The target is the CBM3 domain of cellulosomal-scaffolding protein A from Acetivibrio thermocellus: VSGNLKVEFYNSNPSDTTNSINPQFKVTNTGSSAIDLSKLTLRYYYTVDGQKDQTFWCDHAAIIGSNGSYNGITSNVKGTFVKMSSSTNNADTYLEISFTGGTLEPGAHVQIQGRFAKNDWSNYTQSNDYSFKSASQFVEWDQVTAYLNGVLVWGKEPG

The starting binder is a nanobody, numbered sequentially along its chain: QLQLVESGGGLVQPGGSLRLSCEASGFTLRFYNVGWYRQAPGKQRELVAFILLDGDAFYADSVKGRFTISRDNAKNTVYLQMNSLRPEDTAIYYCAAWGGPGPPPPKYWGKGTPVTVSS

In silico complex, binder last:
């Protein structure tokens, strides 16, 4: 299970106080078997900083083969907000990103440009969020998590 | 006022070169994906090239090897270098940006710059 998948991440909006959180994921298949993206889920853990309905958008997503081939899959990316049953100091909610389809061949990666906001556009504070990573490029980050068929294969859950 | 402004279009002979510029005002382009599109008379607007936040660039098959997209964040500008131009490249070229911070998630379009390739 572990060792078949590498997750790199950063927040493209680094502001501590913001009305929009922009998680950027890059998931590489480091194994020898293809991964069905419909079985992959990713989680970003944060505090909602005032309970409001939220909306997720995928600004761009693509599967990029080891040979550089490009397959746009933006419309396949979905996001769901889940209130955690046991919150921590830096996480009470997670965004779960899922896919309606796609195949991630060995050596290929998928890039996902996410964005989410509260529906009234009130602010989040990002600096205390478990999954927040202020960087200008993708880095390996184990405070986001990835699952295949519901089984954790990357990262460490909060708590 | 948030806008994208294209420049650098014009008349050029087949085999020639042009460099198009797309400069943003009112927002910081480094936070956006940026693409070039073109629309020839009587045809649908089509994707030419785009450059993602991380600098990866992608091209339509019809322009691969001849066109290069690049980003200069210091000048808040994205370029399209067009080499080995053909009459088929004649179109109005548009710049678009998407994916930046803030809500709702808009796609910004420029007004276009015309390119004519003819002898």
């Amino acid at each position: 299970v572990s060792g078949n998948l590498k997750v790199e991440f950063y927040n493209s909006n680094p502001s501590d106080t913001t009305n929009s959180i922009n998680p950027q994921f890059k998931v590489t298949n480091t194994g020898s078997s293809a991964i069905d993206l419909s079985k992959l889920t990713l989680r970003y853990y944060y505090t909602v900083d005032g309970q409001k309905d939220q909306t997720f958008w995928c600004d761009h997503a693509a599967i990029i083969g080891s040979n550089g081939s490009y397959n746009g899959i933006t419309s396949n990316v979905k996001g769901t907000f889940v209130k955690m049953s046991s919150s921590t100091n830096n996480a009470d909610t997670y965004l779960e990103i899922s896919f309606t389809g796609g195949t991630l061949e060995p050596g290929a990666h998928v890039q996902i440009q996410g964005r989410f906001a509260k529906n009234d556009w009130s602010n989040y504070t990002q600096s205390n969020d478990y999954s927040f990573k202020s960087a200008s490029q993708f880095v390996e980050w184990d405070q986001v998590t990835a699952y295949l068929n519901g089984v954790l294969v990357w990262g460490k859950e909060p708590g | 006022q948030l806008q994208l402004v294209e420049s650098g279009g014009g008349l050029v002979q087949p085999g020639g070169s042009l460099r198009l510029s797309c400069e943003a005002s009112g927002f910081t382009l480094r936070f956006y994906n940026v693409g070039w599109y073109r629309q020839a008379p009587g045809k649908q607007r089509e994707l030419v090239a785009f450059i993602l936040l991380d600098g990866d660039a992608f091209y339509a098959d019809s322009v691969k090897g001849r066109f290069t997209i690049s980003r200069d964040n210091a000048k808040n500008t994205v370029y399209l270098q067009m080499n080995s131009l053909r009459p088929e490249d004649t179109a109005i070229y548009y710049c678009a940006a998407w994916g930046g911070p803030g809500p709702p998630p808009p796609k910004y379009w420029g007004k276009g710059t015309p390119v004519t390739v003819s002898s």

All structures and effects on binding described here are computed predictions, not measurements.

## F50H in CDR2

Replacing the binder's Phe50 with histidine leaves the modelled interaction about as strong as before. Phe50 rests against the target's His60 and Tyr70, whereas the smaller, more polar histidine ring makes a hydrogen bond to Tyr70. Elsewhere, the binder's Arg30 gains a hydrogen bond to the backbone of target Ser136. The new polar contacts may roughly offset the lost packing. The starting design remains the parent sequence, the best so far and the basis for the next variant.

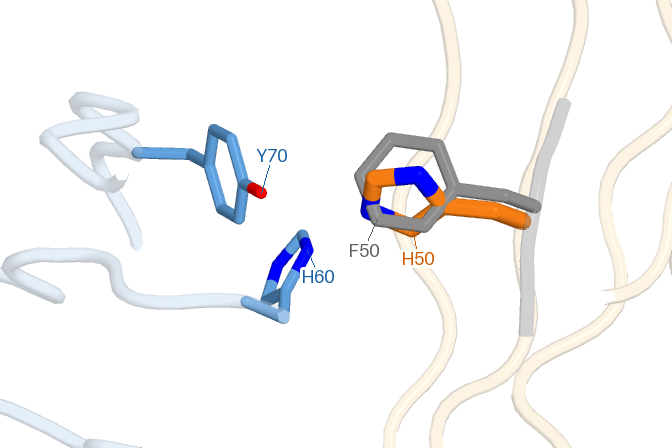
F50H beside target His60 and Tyr70, with the old side chain in gray, the new one in orange and target residues in blue. Dashes in these pictures mark polar contacts in a single prediction; the discussion ignores those that don't recur across predictions.

## L53Y in CDR2

With L53Y, the modelled interaction gets much weaker. The binder's Leu53 only grazes the target's Tyr10, Ser12, Gln24 and Gln113. A tyrosine ring may be too large for the space between them, but the variant cannot be placed reliably on the target, so there are no new contacts to check that idea against.

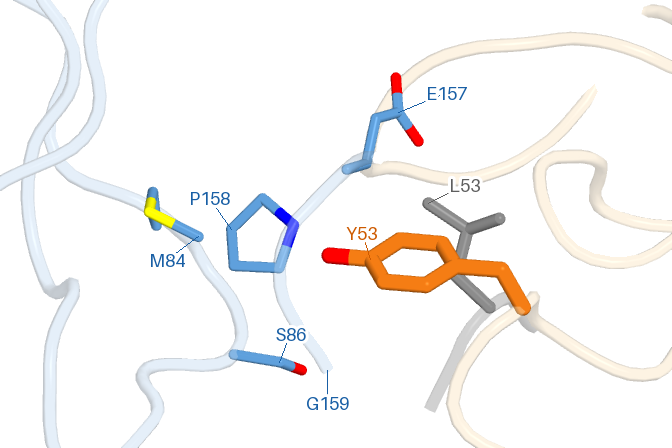
L53Y, with the old binder laid onto the new pose and target Met84, Ser86, Glu157, Pro158 and Gly159 drawn.

## P104N in CDR3

P104N strengthens the modelled interaction and becomes part of the parent sequence. The binder's Pro104 hardly reaches the target's Trp121, while asparagine settles against it. The binder's Pro103 also gains a backbone hydrogen bond to target Arg115, as Gly100 loses one. In CDR2, Phe50 leaves target His60, and Asp56 loses its bond to target Gln111. Removing proline's rigid ring may let the loop fit Trp121 well enough to outweigh those losses.

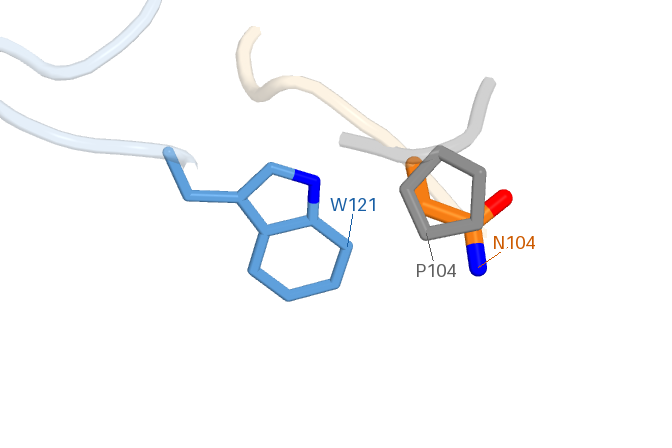
P104N next to the target's Trp121.

## R30S in CDR1

The modelled interaction gets weaker when the binder's Arg30 becomes serine, so arginine stays. Neither side chain holds a steady contact with the target. The differences appear in CDR3: Trp98 gains packing against target Asp59, the backbones of Gly99 and Gly100 bond to target Asn22, and Pro105 loses its packing against target Arg115. These mixed changes do not clearly explain the result.

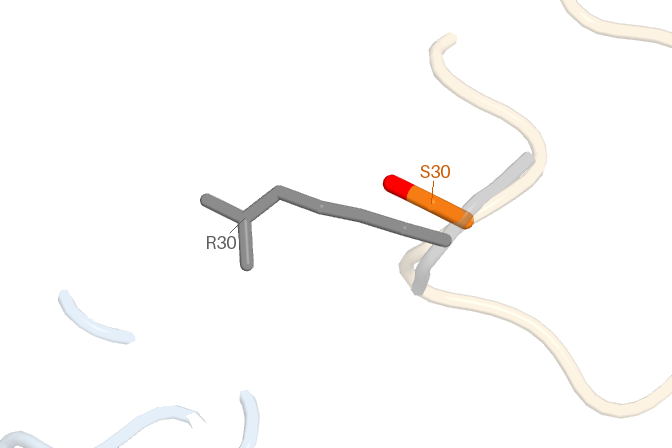
R30S, with no target residue close enough to be drawn.

## D54N in CDR2

D54N gives a stronger modelled interaction and is carried forward alongside P104N. In the parent sequence, Asp54 hydrogen-bonds to the target's Gln111 and lies against its Phe138. Asparagine keeps only the Phe138 contact, while the neighbouring binder residue Leu53 now packs against target Tyr10. Aspartate and asparagine are nearly the same size, so a plausible reading is that a neutral amide is easier to bury beside an aromatic ring than a negative charge.

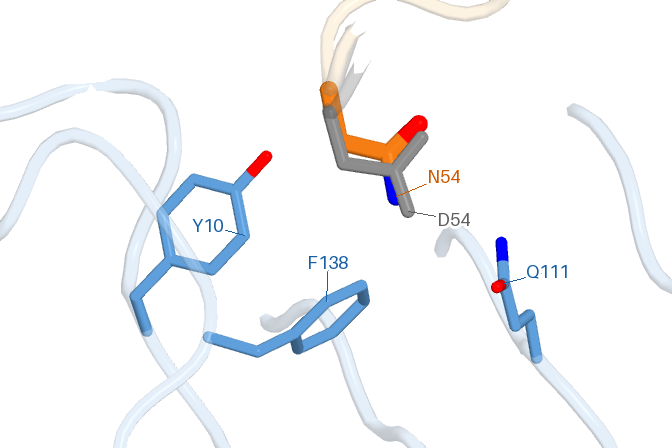
D54N among the target's Tyr10, Gln111 and Phe138.

## N104L in CDR3

Leucine in place of the binder's Asn104 makes no appreciable difference to the modelled interaction, and the parent sequence keeps asparagine. Both side chains lie against the target's Trp121. The binder's Pro103 picks up packing against target Trp57 and Ala117, but this brings no net gain. Making position 104 more hydrophobic is apparently not enough in itself.

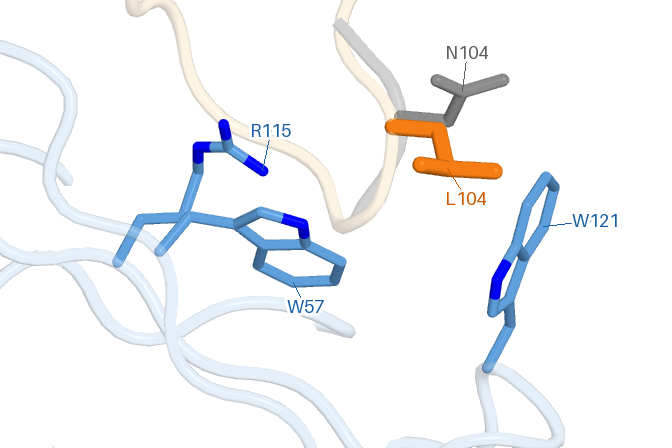
N104L with the target's Trp57, Arg115 and Trp121.

## N33Q in CDR1

N33Q sharply weakens the modelled interaction. The binder's Asn33 makes a hydrogen bond to Gln113, on a strand of the target, and the glutamine variant has no dependable predicted pose. Glutamine offers the same amide group on a side chain one carbon longer. That suggests reach matters here, with the longer chain perhaps carrying the amide past its partner.

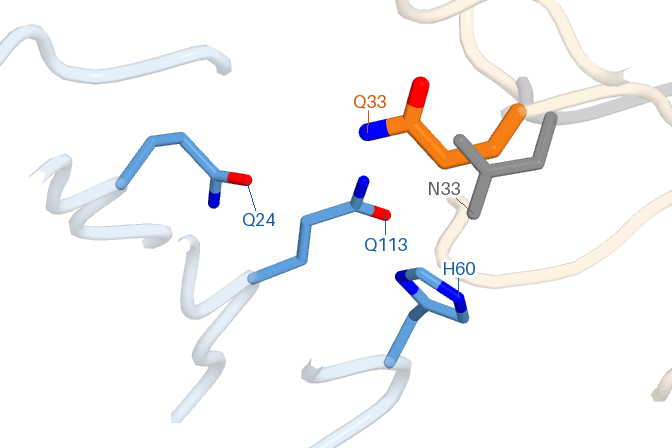
N33Q near the target's Gln24, His60 and Gln113.

## F50A in CDR2

Cutting the binder's Phe50 back to alanine makes the modelled interaction much weaker. In this comparison the phenyl ring lies against the target's His60 and Tyr70, and alanine keeps no lasting contact with either. Packing also disappears between binder Leu53 and target Tyr10, and between binder Pro101 and target Asn13. New contacts, including hydrogen bonds from binder Asn54 to target Gln137 and from binder Lys64 to the backbone of target Gly68, do not appear to make up for the missing ring.

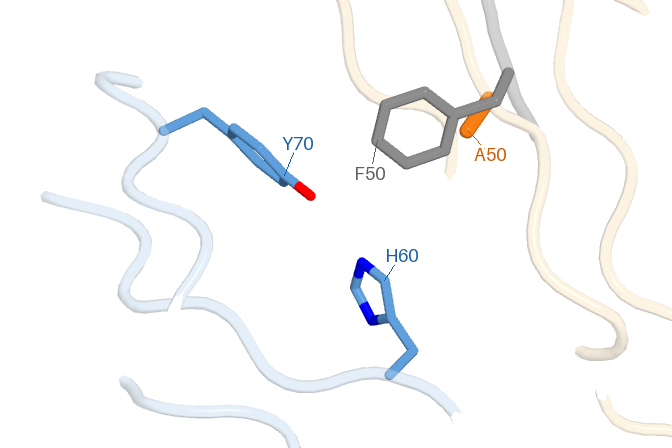
F50A beside the target's His60 and Tyr70.

## L52H in CDR2

The L52H variant has a far weaker modelled interaction than the parent sequence. The binder's Leu52 sits against target His60, whereas histidine only brushes that residue and the target's Tyr10, Gln24 and Gln113. Binder Asn54 displaces Leu53 as the packing partner of Tyr10, and binder Pro101 loses target Asn13, although hydrogen bonds form elsewhere. A flat, polar ring probably cannot reproduce the fit of leucine's branched hydrocarbon.

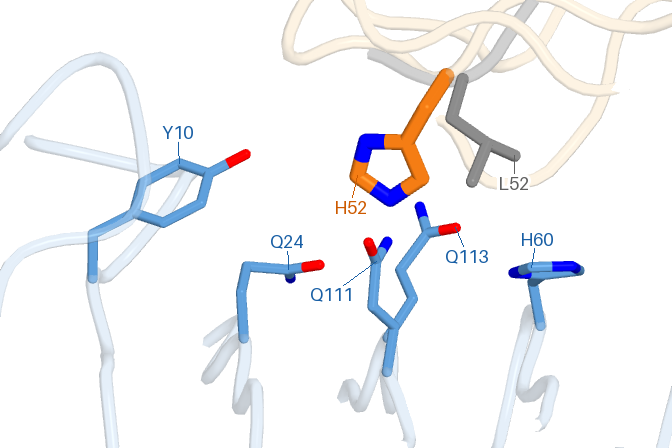
L52H with the target's Tyr10, Gln24, His60, Gln111 and Gln113.

## N54G in CDR2

Removing the side chain with N54G greatly weakens the modelled interaction. The binder's Asn54 packs against target Phe138, which glycine can only skim. Nearby, binder Leu52 and Leu53 make new contacts with target Gln111, and Leu53 trades target Tyr10 for Gln113. In CDR3, Gly102 loses its backbone bond to target Arg115 and Asn104 comes off target Trp121. The side chain at 54 may therefore help to seat the whole binder.

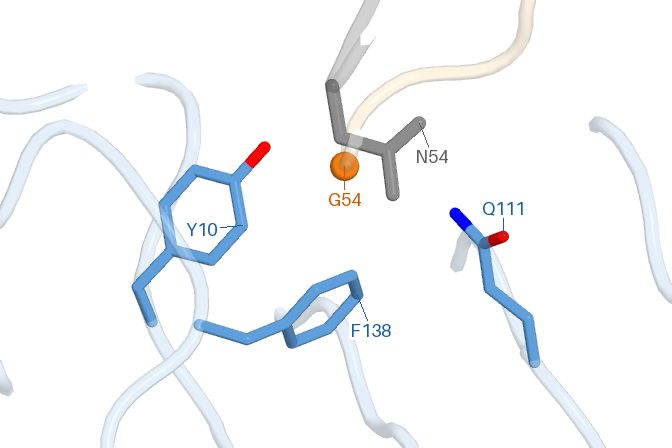
N54G among the target's Tyr10, Gln111 and Phe138.

## N104I in CDR3

With isoleucine at binder position 104, the modelled interaction gets stronger, and the parent sequence now carries Asn54 and Ile104. Like asparagine, isoleucine lies against target Trp121. The binder's Pro105 gains packing against target Trp57, and a backbone hydrogen bond to target Arg115 moves from binder Pro103 back to Gly100.

Since leucine brings no gain here, shape seems to matter beyond hydrophobicity. Isoleucine branches closer to the backbone, which may favor a loop conformation that suits this surface.

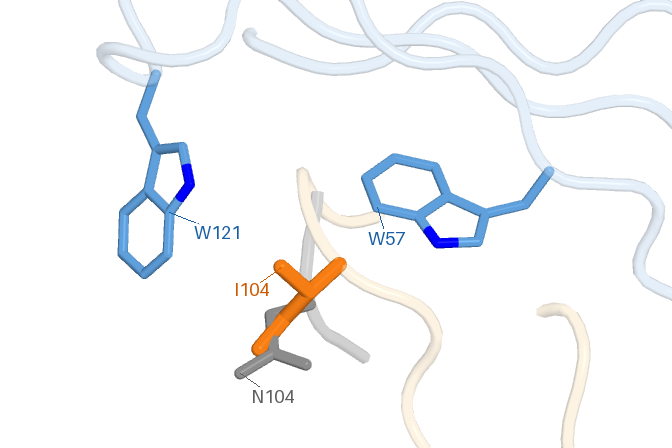
N104I beside the target's Trp57 and Trp121.

## G100E in CDR3

G100E leaves the modelled interaction much weaker. The binder's Gly100 bonds to target Arg115 through its backbone, and with glutamate there the complex has no trustworthy predicted arrangement. An acid near an arginine could in principle form a salt bridge, but it needs room to do so. Glycine's small size or unusual backbone freedom may be what this part of the loop requires.

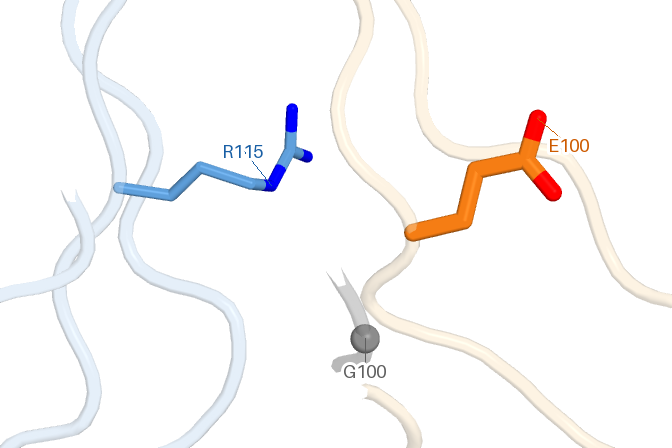
G100E with the target's Arg115.

## L53F in CDR2

Phenylalanine at binder position 53 causes a large drop in the strength of the modelled interaction. In the current parent sequence, Leu53 makes only glancing contact with the target's Tyr10, Ser12, Gln24 and Gln113. The variant's placement is too uncertain to read contacts from. Since tyrosine behaves the same way, the likely problem is the aromatic ring they share. Light contact need not mean there is space to fill.

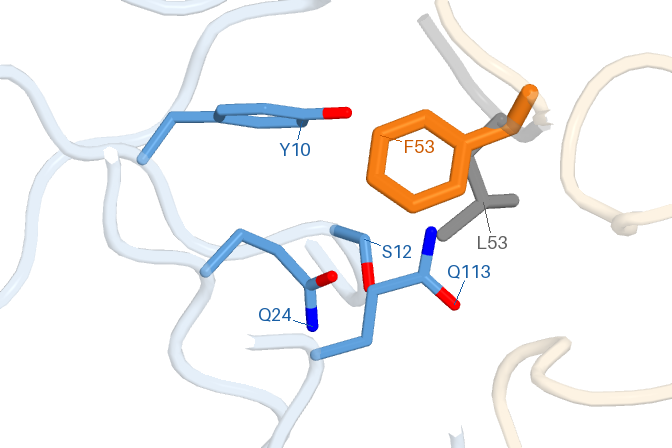
L53F with the target's Tyr10, Ser12, Gln24 and Gln113.

## P103R in CDR3

Changing the binder's Pro103 to arginine weakens the modelled interaction. Proline rests against the target's Asn19 and Trp121. Arginine reaches further across the target, packing against Trp57, Ala117, Asn119 and Trp121 and bonding to the backbones of Lys118 and Asn119, while its own backbone bonds to Asn19 and Arg115.

However, binder Gly100 and Gly102 both lose their bonds to Arg115, and binder Trp98 loses its bond to the backbone of target Asp59. One residue seems to gain its contacts at the expense of the rest of the loop.

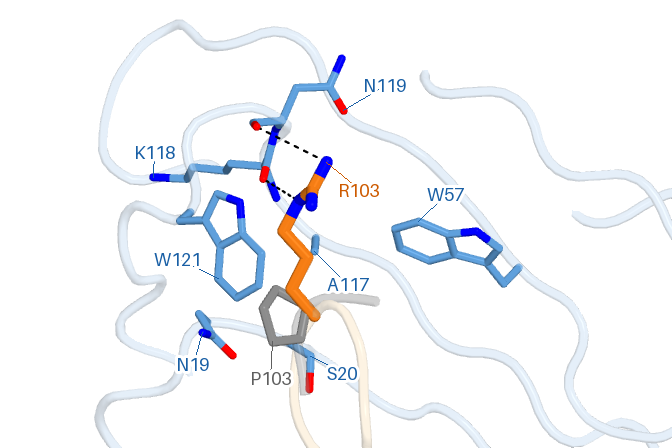
P103R with the target's Asn19, Ser20, Trp57, Ala117, Lys118, Asn119 and Trp121.

## G102R in CDR3

The modelled interaction becomes far weaker with G102R. The backbone of the binder's Gly102 hydrogen-bonds to the target's Ser20 and Arg115, whereas arginine finds no stable partner. Along the loop, Gly100 loses target Arg115, Pro103 loses target Asn19 and Ile104 loses target Trp121. New bonds from binder Pro101 to Ser20 and from binder Asp56 to target Gln111 do not compensate. A bulky, positive side chain so near Arg115 plausibly pushes the loop out of place.

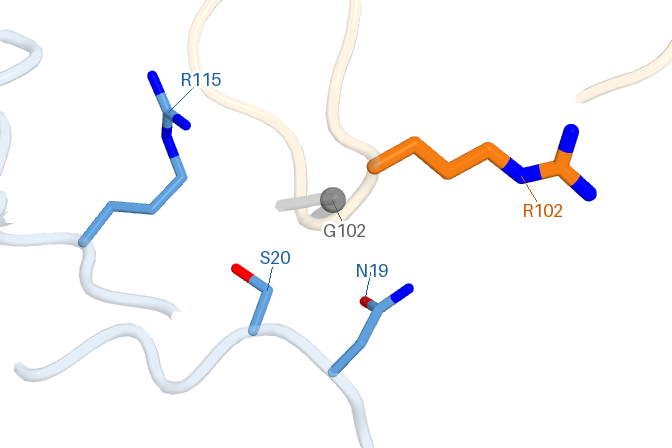
G102R near the target's Asn19, Ser20 and Arg115.

## N54G alongside Ile104

N54G, now made in the parent sequence that carries Ile104, again gives a much weaker modelled interaction. Packing against target Phe138 gives way to a backbone hydrogen bond to target Tyr10, and the binder's Arg30, Leu53 and Asp56 find new contacts. Meanwhile, CDR3 loses the bonds from Trp98 to target Asp59 and from Gly100 and Gly102 to target Arg115. In both backgrounds, glycine at 54 appears to unsettle contacts well beyond its own loop.

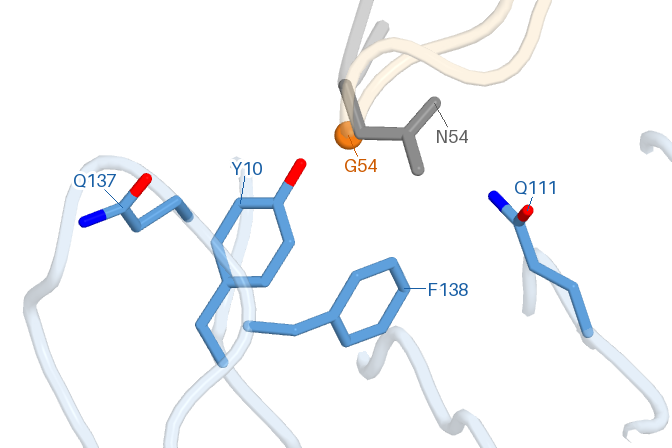
N54G with the target's Tyr10, Gln111, Gln137 and Phe138.

## F50M in CDR2

Methionine in place of the binder's Phe50 makes the modelled interaction weaker. Both residues pack against target Tyr70, but binder Asn54 loses target Phe138 and binder Pro101 loses target Asn13, while binder Gly99 gains a backbone bond to target Arg115. With histidine tolerated, methionine costly and alanine much more so, this position seems to prefer a flat ring.

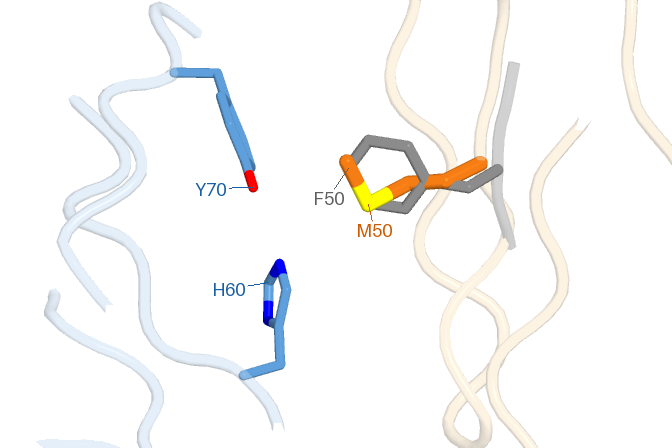
F50M beside the target's His60 and Tyr70.

## What this target wants from a binder

The best design overall is: QLQLVESGGGLVQPGGSLRLSCEASGFTLRFYNVGWYRQAPGKQRELVAFILLNGDAFYADSVKGRFTISRDNAKNTVYLQMNSLRPEDTAIYYCAAWGGPGPIPPKYWGKGTPVTVSS

It differs from the start by D54N and P104I, the latter reached by way of asparagine. Its modelled interaction is much stronger than that of the starting design, and its interface is predicted with confidence.

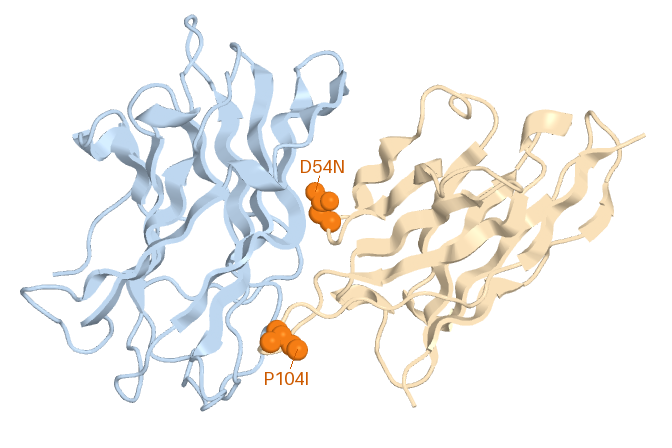
The whole final complex, with the target in pale blue, the binder in pale orange and the side chains from D54N and P104I as orange spheres.

The predictions favor a CDR3 that presents its backbone to the target. Binder Gly100 and Gly102 bond to target Arg115, and Gly102 also to Ser20, while binder Trp98 bonds to the backbone of target Asp59. The loop's prolines supply packing against the target: Pro101 on Asn13, Pro103 on Asn19 and Trp121, and Pro105 on Trp57 and Arg115. At binder position 104, against Trp121, isoleucine does best of the residues tried.

In CDR1 and CDR2, they favor a short amide at 33 for target Gln113, a ring at 50 for target Tyr70, leucine at 52 for target His60, and a neutral amide at 54 for target Phe138. The binder's Phe58 also covers target Ile64 and Tyr70, though no variant tests it.

The predictions argue against large, charged side chains at binder positions 100, 102 and 103, aromatic rings at 53, histidine at 52, a longer amide at 33, and stripping back the side chain at 50 or 54. They also prefer arginine to serine at 30, for reasons the contacts leave unclear. Overall, they favor modest changes in charge and shape that keep the CDR3 backbone bonded to the target's Arg115.